# Reading the interface between a minibinder and a four-helix bundle

The target was a four-helix bundle protein, possibly one domain of a larger chain. Its site combined a largely hydrophobic patch near the N-terminus with one face of the C-terminal helix.

Target sequence: MPAQSFENLVVWQKAHQYVLCIYRITKGFPKDELFALVNQMRRASASITANIAEGFVREGQKDKLHFYNISQGSLEETKNFIILSKDLGYMSKENKTQLLAQACEVGRLLNAYRQGLMKYY

Starting minibinder, 89 residues: GDAEKMALIYDPAFTQKVIRLAQRAEEDGDEDAEEELAEILRGFTRKQRKKLYDAVLLNIDGVGEEVISMLAKIFKRVDKEADANGDDD

Computed backbone of the complex, before any changes:
Amino acid sequence: MPAQSFENLVVWQKAHQYVLCIYRITKGFPKDELFALVNQMRRASASITANIAEGFVREGQKDKLHFYNISQGSLEETKNFIILSKDLGYMSKENKTQLLAQACEVGRLLNAYRQGLMKYY
Amino acid sequence: GDAEKMALIYDPAFTQKVIRLAQRAEEDGDEDAEEELAEILRGFTRKQRKKLYDAVLLNIDGVGEEVISMLAKIFKRVDKEADANGDDD
């Protein structure tokens, strides 16, 4: 079975697991945050994987960089919300530590791709 | 043919082999690994090498910037050889 889609990319798989963790953890947030912080966190996190998928099918350096830069920006946005969520008392220190570690891993992979893209294209 | 090469490009075992050869070339100074990778790449067209490079980068994990630089160097070397031989696209 040939791998032909973004689903087989390590960076996408790591990012997808991160997104799933954010969705799971935010289920426990106060209900009055559903259309506020929860919505913002979930939207930013889903943008990470969506832009990896879109960048994957683009062929030019400029187009690929555009989508992977958006993905990285969304990743940083989620880190901001995670820190905020912990300080508001919505998530445990353990969950914050785990999510930030996952975010850092995804960030390293995205940055490695951006750097490699610039070295070859 | 083309279908065979595209199947390799998206095969995780193959992309990991490419990464390991670049790692050996850079981290161990293994000139045989560098030449082995170059020989593998000569079997692909330029368009296929671009796709392979993307697939390798998007599956790379746990390697430093120097390994990525070595990967790019070897890909560029093969591209330059192909240009000299009149092989485009």
């Amino acid at each position: 079975m040939p791998a032909q889609s973004f689903e087989n990319l390590v960076v996408w798989q790591k990012a997808h697991q991160y997104v799933l963790c954010i969705y799971r953890i935010t289920k426990g947030f106060p209900k009055d945050e559903l259309f506020a912080l929860v919505n913002q966190m979930r939207r930013a996190s889903a943008s990470i994987t969506a832009n990896i998928a879109e960048g994957f099918v683009r062929e030019g350096q400029k187009d690929k960089l555009h989508f992977y830069n958006i993905s990285q920006g969304s990743l940083e946005e989620t880190k901001n919300f995670i820190i905020l969520s912990k300080d508001l008392g919505y998530m445990s220190k353990e969950n914050k530590t785990q999510l930030l570690a996952q975010a850092c891993e995804v960030g390293r992979l995205l940055n490695a791709y951006r750097q490699g893209l610039m070295k070859y294209y | 043919g083309d279908a065979e090469k595209m199947a390799l490009i998206y095969d995780p075992a193959f992309t990991q082999k490419v990464i390991r050869l670049a790692q050996r070339a850079e981290e161990d100074g293994d000139e045989d690994a560098e030449e082995e990778l170059a020989e593998i790449l000569r079997g692909f067209t330029r368009k296929q090498r671009k796709k392979l490079y993307d697939a390798v980068l998007l599956n790379i994990d746990g390697v430093g910037e120097e390994v990525i630089s070595m990967l790019a160097k070897i890909f560029k070397r093969v591209d330059k050889e192909a240009d000299a031989n009149g092989d485009d696209d």

All structures and outcomes here came from computational predictions, and none was measured experimentally.

In the starting model, binder helix 4 lay against target L9, F56, K64 and Y113, while helix 5 ran along target K119 and Y120. Each candidate carried one or two binder replacements and was compared with the best design so far.

## Along the target's C-terminal helix

The first candidate changed E to R at position 65 in helix 5, where the glutamate formed a salt bridge with target K119. Predicted affinity was essentially unchanged, so E65 stayed. The arginine found no lasting partner, suggesting that this salt bridge contributed little overall.

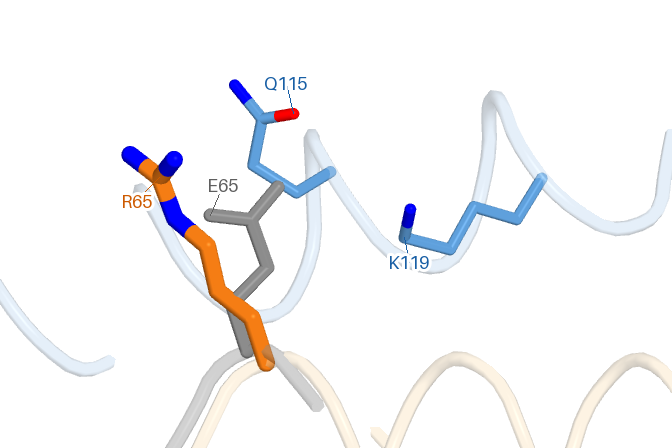
E to R at position 65, with the old side chain in gray, the new one in orange, and target Q115 and K119 in blue. Only one of the repeated predictions is pictured each time, with dashes for its possible hydrogen bonds; the text counts only contacts that most of the models share.

Next came Y to F at position 53 in helix 4. The tyrosine rested against target G116 and Y120 and hydrogen-bonded to the G116 backbone. This gave a predicted gain and was kept. Phenylalanine retained both packing contacts without the hydrogen bond, while binder I68 lost touch with target K119. Perhaps the bond had not repaid the cost of stripping water from the hydroxyl.

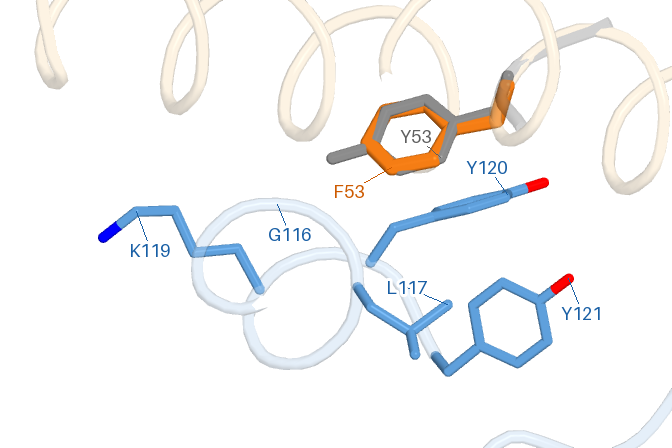
Y to F at position 53, near target G116, L117 and Y120.

## Binder helix 2 and the surroundings of target Y120

Another candidate changed T to N at position 15, a helix 2 residue with no persistent target contact. Expected affinity held level, and T15 remained. Asparagine did not engage the target either, which probably explained the indifference.

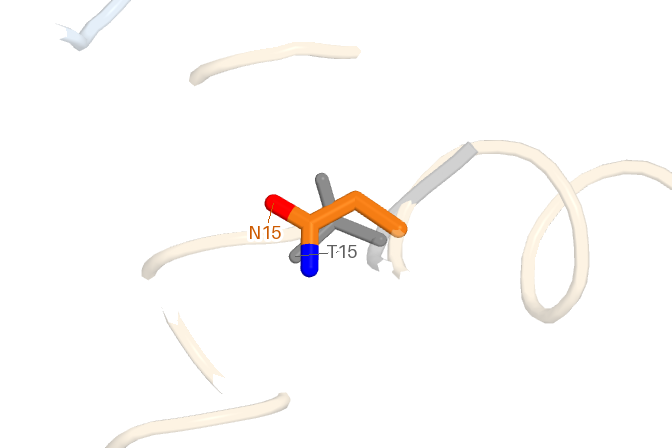
T to N at position 15, with no target residue near enough to show.

Two replacements came together: K to F at position 50 in helix 4 and A to Q at position 72 in helix 5. Both original residues touched target Y120, and the alanine also met target K119. The result was a large predicted loss, and the pair was dropped. The binder could no longer be placed reliably. Crowding around target Y120 was one possibility, but neither replacement was tested alone.

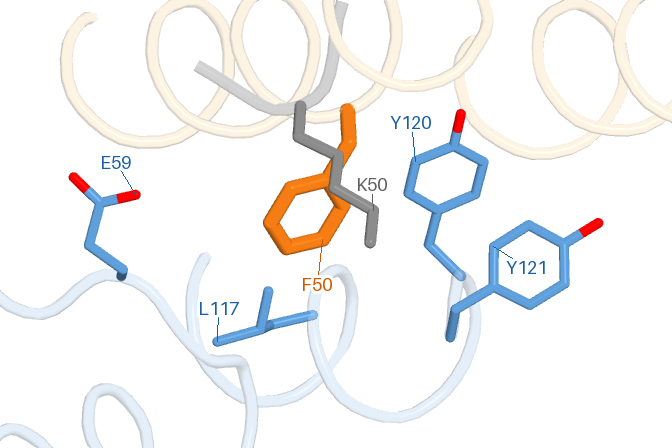
K to F at position 50, with target E59, L117, Y120 and Y121.

## The target's N-terminal segment

In helix 1, a candidate changed Y to D at position 10, where the ring lay against target Q4 and F56. It was predicted to bind more weakly and was set aside. Aspartate touched target A3 and Q4 but not F56, and binder D54 gained contact with target Y113. Lost aromatic packing was the likely cost.

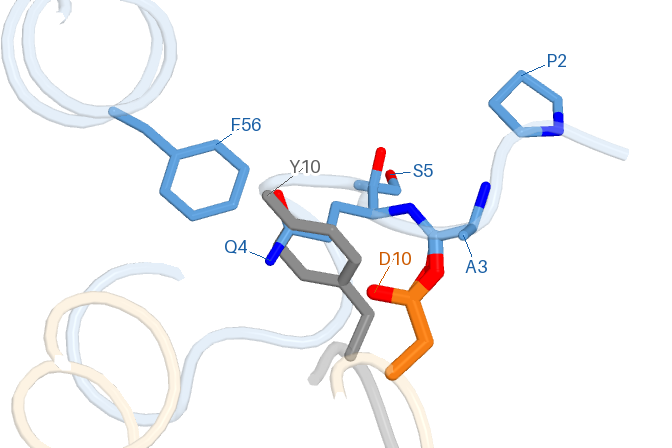
Y to D at position 10, near target A3, Q4 and F56.

Changing N to Q at position 59 involved a helix 4 residue that touched target L9 and V10 and hydrogen-bonded to the V10 backbone. The prediction hardly moved, so N59 stayed. Glutamine bonded to the backbone of target N8 instead, apparently an even trade.

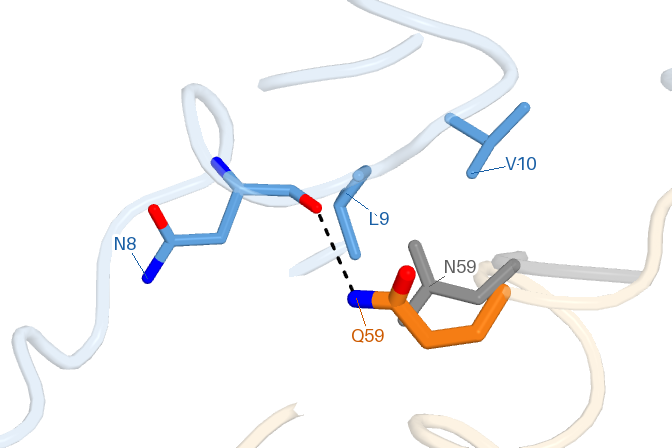
N to Q at position 59, beside target N8, L9 and V10.

## The contact faces of helices 4 and 5

The next candidate changed F to L at position 75 in helix 5, where the ring leaned on target Y120. This was expected to reduce affinity and was not kept. Leucine still reached target Y120, and binder F53 gained contact with target Y121, but binder I68 lost target A112. The smaller side chain may have altered how the helices sat.

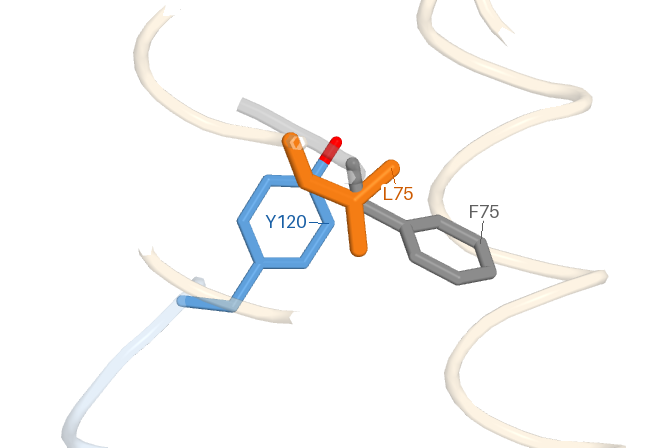
F to L at position 75, next to target Y120.

Then came D to T at position 54 in helix 4. The aspartate touched target K64 and Y121, forming a salt bridge with the former and a hydrogen bond with the latter. A predicted loss followed, so D54 remained. No dependable binding arrangement emerged, plausibly because neutral threonine could not replace the carboxylate's interactions.

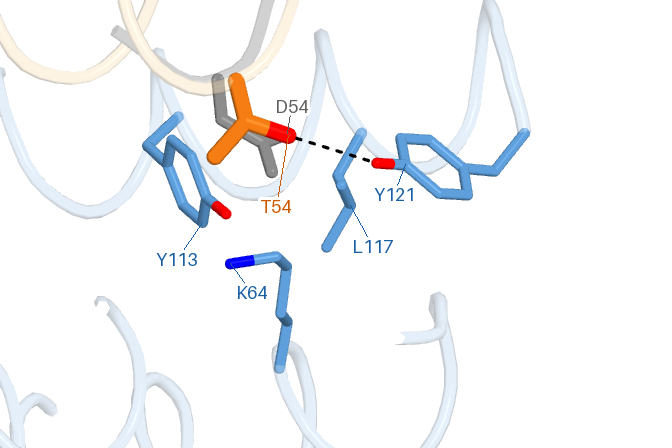
D to T at position 54, among target K64, Y113, L117 and Y121.

One turn along, a candidate changed L to F at position 58. The leucine nestled among target L9, V11, F56, Y68 and Y113, with backbone hydrogen bonds to target V10 and V11. Binding was predicted to be weaker, and leucine stayed. Phenylalanine touched only target L9 and F56 and lost the backbone bonds, suggesting that the ring fitted this pocket poorly.

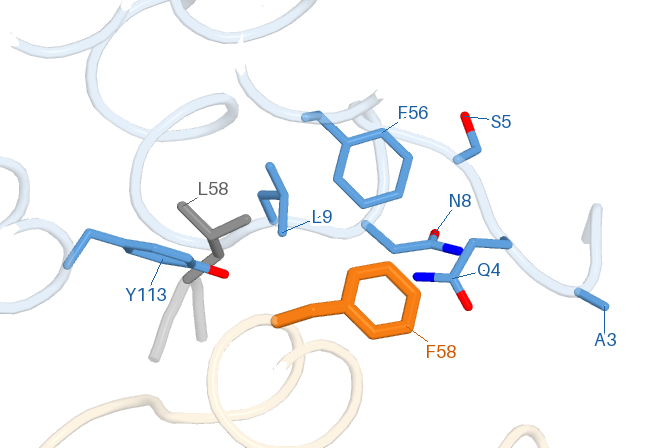
L to F at position 58, with target L9, F56 and Y113.

## Around target Q4 and F56

A further candidate changed Y to T at position 10, again replacing the ring that met target Q4 and F56. It was discarded after a predicted loss. Threonine only grazed target A3 and Q4, and binder L58 lost its backbone bond to target V10. The threonine was probably too short to reach target F56.

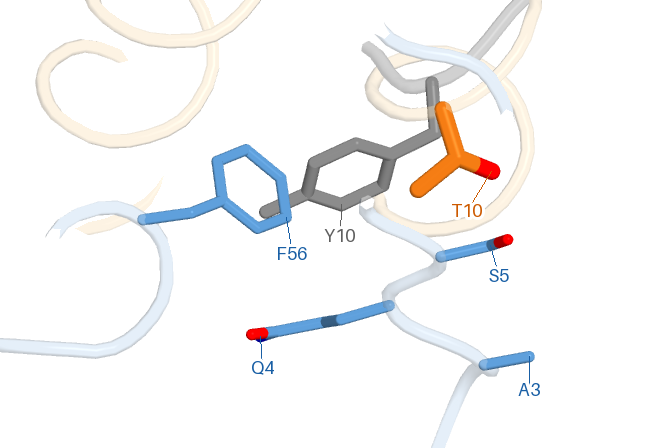
Y to T at position 10, near target A3, Q4 and F56.

Next, Y to E at position 10 replaced the same ring beside target Q4 and F56. This replacement was expected to reduce affinity, so tyrosine remained. Glutamate made no stable contact, suggesting that a longer polar side chain was no substitute for the ring either.

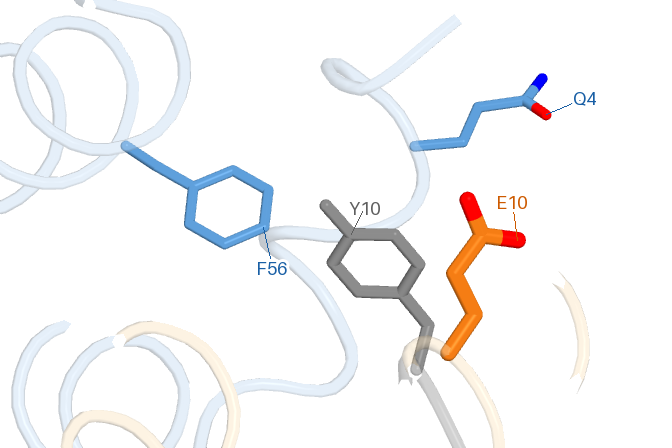
Y to E at position 10, with target Q4 and F56.

The following candidate combined G to S at position 1, at the N-terminus, with A to V at position 55 in helix 4. Neither original residue touched the target consistently. The pair brought a large predicted gain and became the best design so far. Serine stayed free, while valine met target F56. Binder K51 also gained packing on target F56 and a hydrogen bond to its backbone, although it came near the like charge of target K64. Better coverage of that aromatic ring was a plausible cause, but the two replacements were never separated.

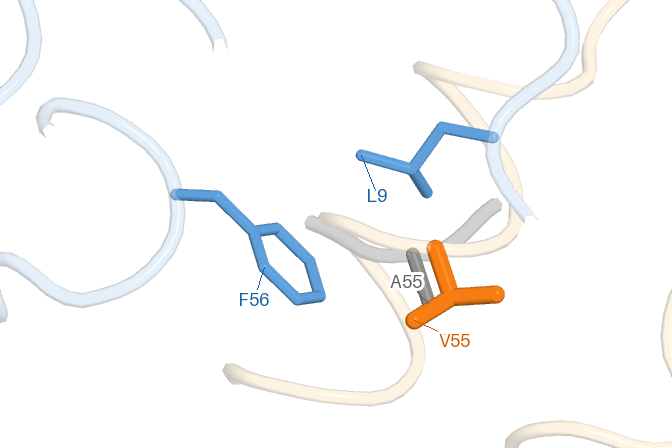
A to V at position 55, near target L9 and F56.

## Helix 4 and the target's C-terminal tyrosines

A candidate then changed F to Y at position 53, restoring the hydroxyl on the ring beside target G116 and Y120. It was predicted to bind more weakly, so F53 stayed. The hydrogen bond to target G116 returned, but among other shifts, binder D54 lost its hold on target Y121. Both comparisons at this position suggested that the hydroxyl cost more than it contributed.

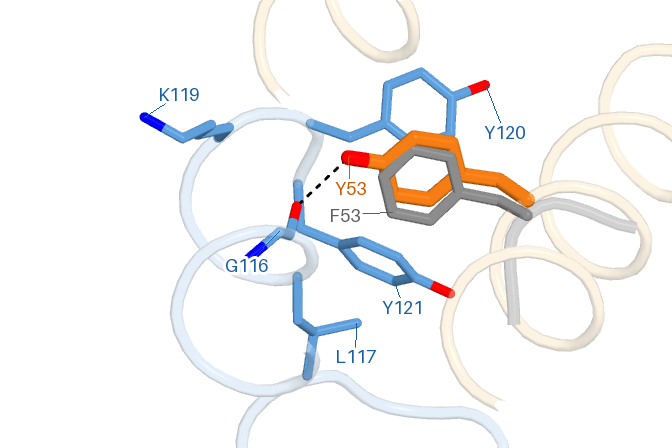
F to Y at position 53, with target G116, Y120 and Y121.

Next was D to I at position 54, where aspartate paired with target K64 and hydrogen-bonded to target Y113 and Y121. The outcome was a predicted loss, and aspartate was retained. Isoleucine touched all three and target L117, but without the polar bonds, and binder K50 and K51 lost contacts too. As with threonine, the missing carboxylate was the likely problem.

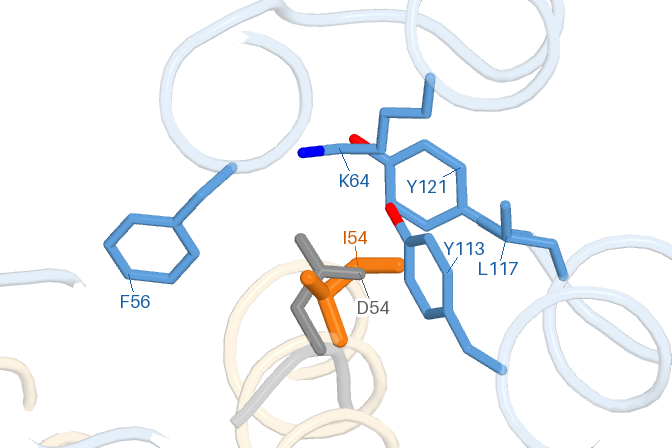
D to I at position 54, among target K64, Y113, L117 and Y121.

## Binder helices 2 and 4

In helix 2, a candidate changed P to L at position 12, where proline had no regular target contact. This was expected to enhance affinity and was carried forward. Leucine made no lasting contact either, so its own interactions did not explain the gain. Elsewhere, binder V55 reached target L9 and binder I68 reached target Q115 and K119, while binder D54 lost packing against target Y121. An indirect effect on the binder's fold was possible.

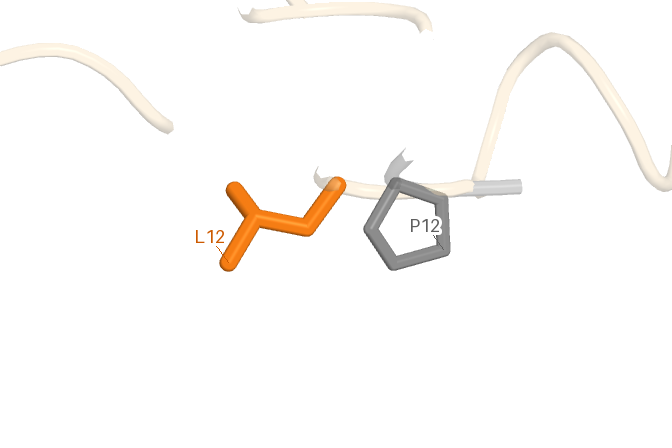
P to L at position 12, with no target residue within drawing distance.

Back in helix 4, F to E at position 53 replaced the ring resting on target G116 and Y120. This candidate was predicted to bind far more weakly, and phenylalanine stayed. Its placement was too uncertain to assign contacts. A charged side chain probably suited this largely nonpolar surface much less than either aromatic ring had.

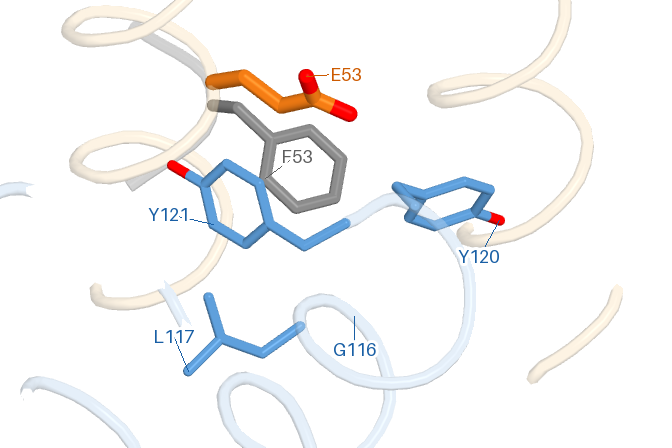
F to E at position 53, near target G116, L117, Y120 and Y121.

Another candidate changed K to L at position 51 in helix 4. The lysine touched target F56, hydrogen-bonded to its backbone and sat near target K64. This design was predicted to bind more tightly and was kept. Leucine retained only the packing on target F56. Removing the repulsion between the lysines probably outweighed the lost hydrogen bond.

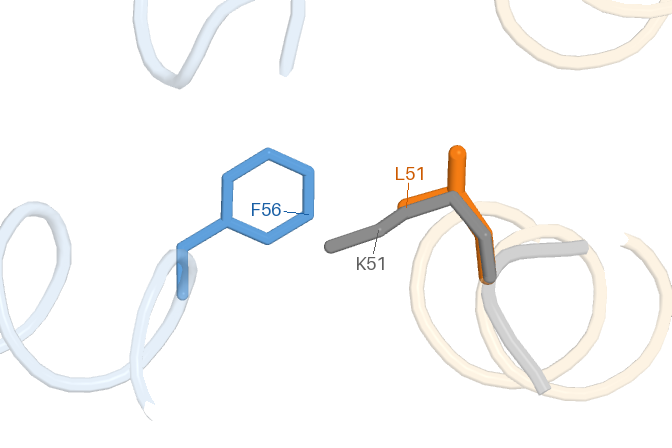
K to L at position 51, beside target F56.

## The whole interface

The best design overall carried S1, L12, L51, F53 and V55. It showed a large predicted gain over the start, with a confidently modelled interface.

Final sequence: SDAEKMALIYDLAFTQKVIRLAQRAEEDGDEDAEEELAEILRGFTRKQRKLLFDVVLLNIDGVGEEVISMLAKIFKRVDKEADANGDDD

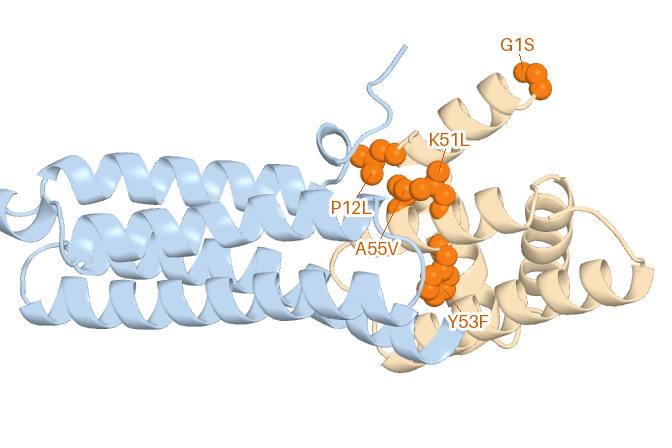
The final complex, with the target in pale blue, the binder in pale orange, and side chains that differ from the start as orange spheres.

The predictions favored nonpolar coverage of target F56 by binder Y10, L51, V55 and L58, although valine was only tested together with S1. They also favored aspartate at binder position 54, facing target K64, Y113 and Y121, and phenylalanines at binder positions 53 and 75 against target Y120. Leucine at position 12 seemed to help indirectly, while positions 15, 59 and 65 each tolerated the one replacement tried.

In the binder, the predictions argued against acidic or small polar residues at position 10, lysine at 51, a hydroxyl or negative charge at 53, loss of the carboxylate at 54, phenylalanine at 58, leucine at 75, and phenylalanine at 50 combined with glutamine at 72.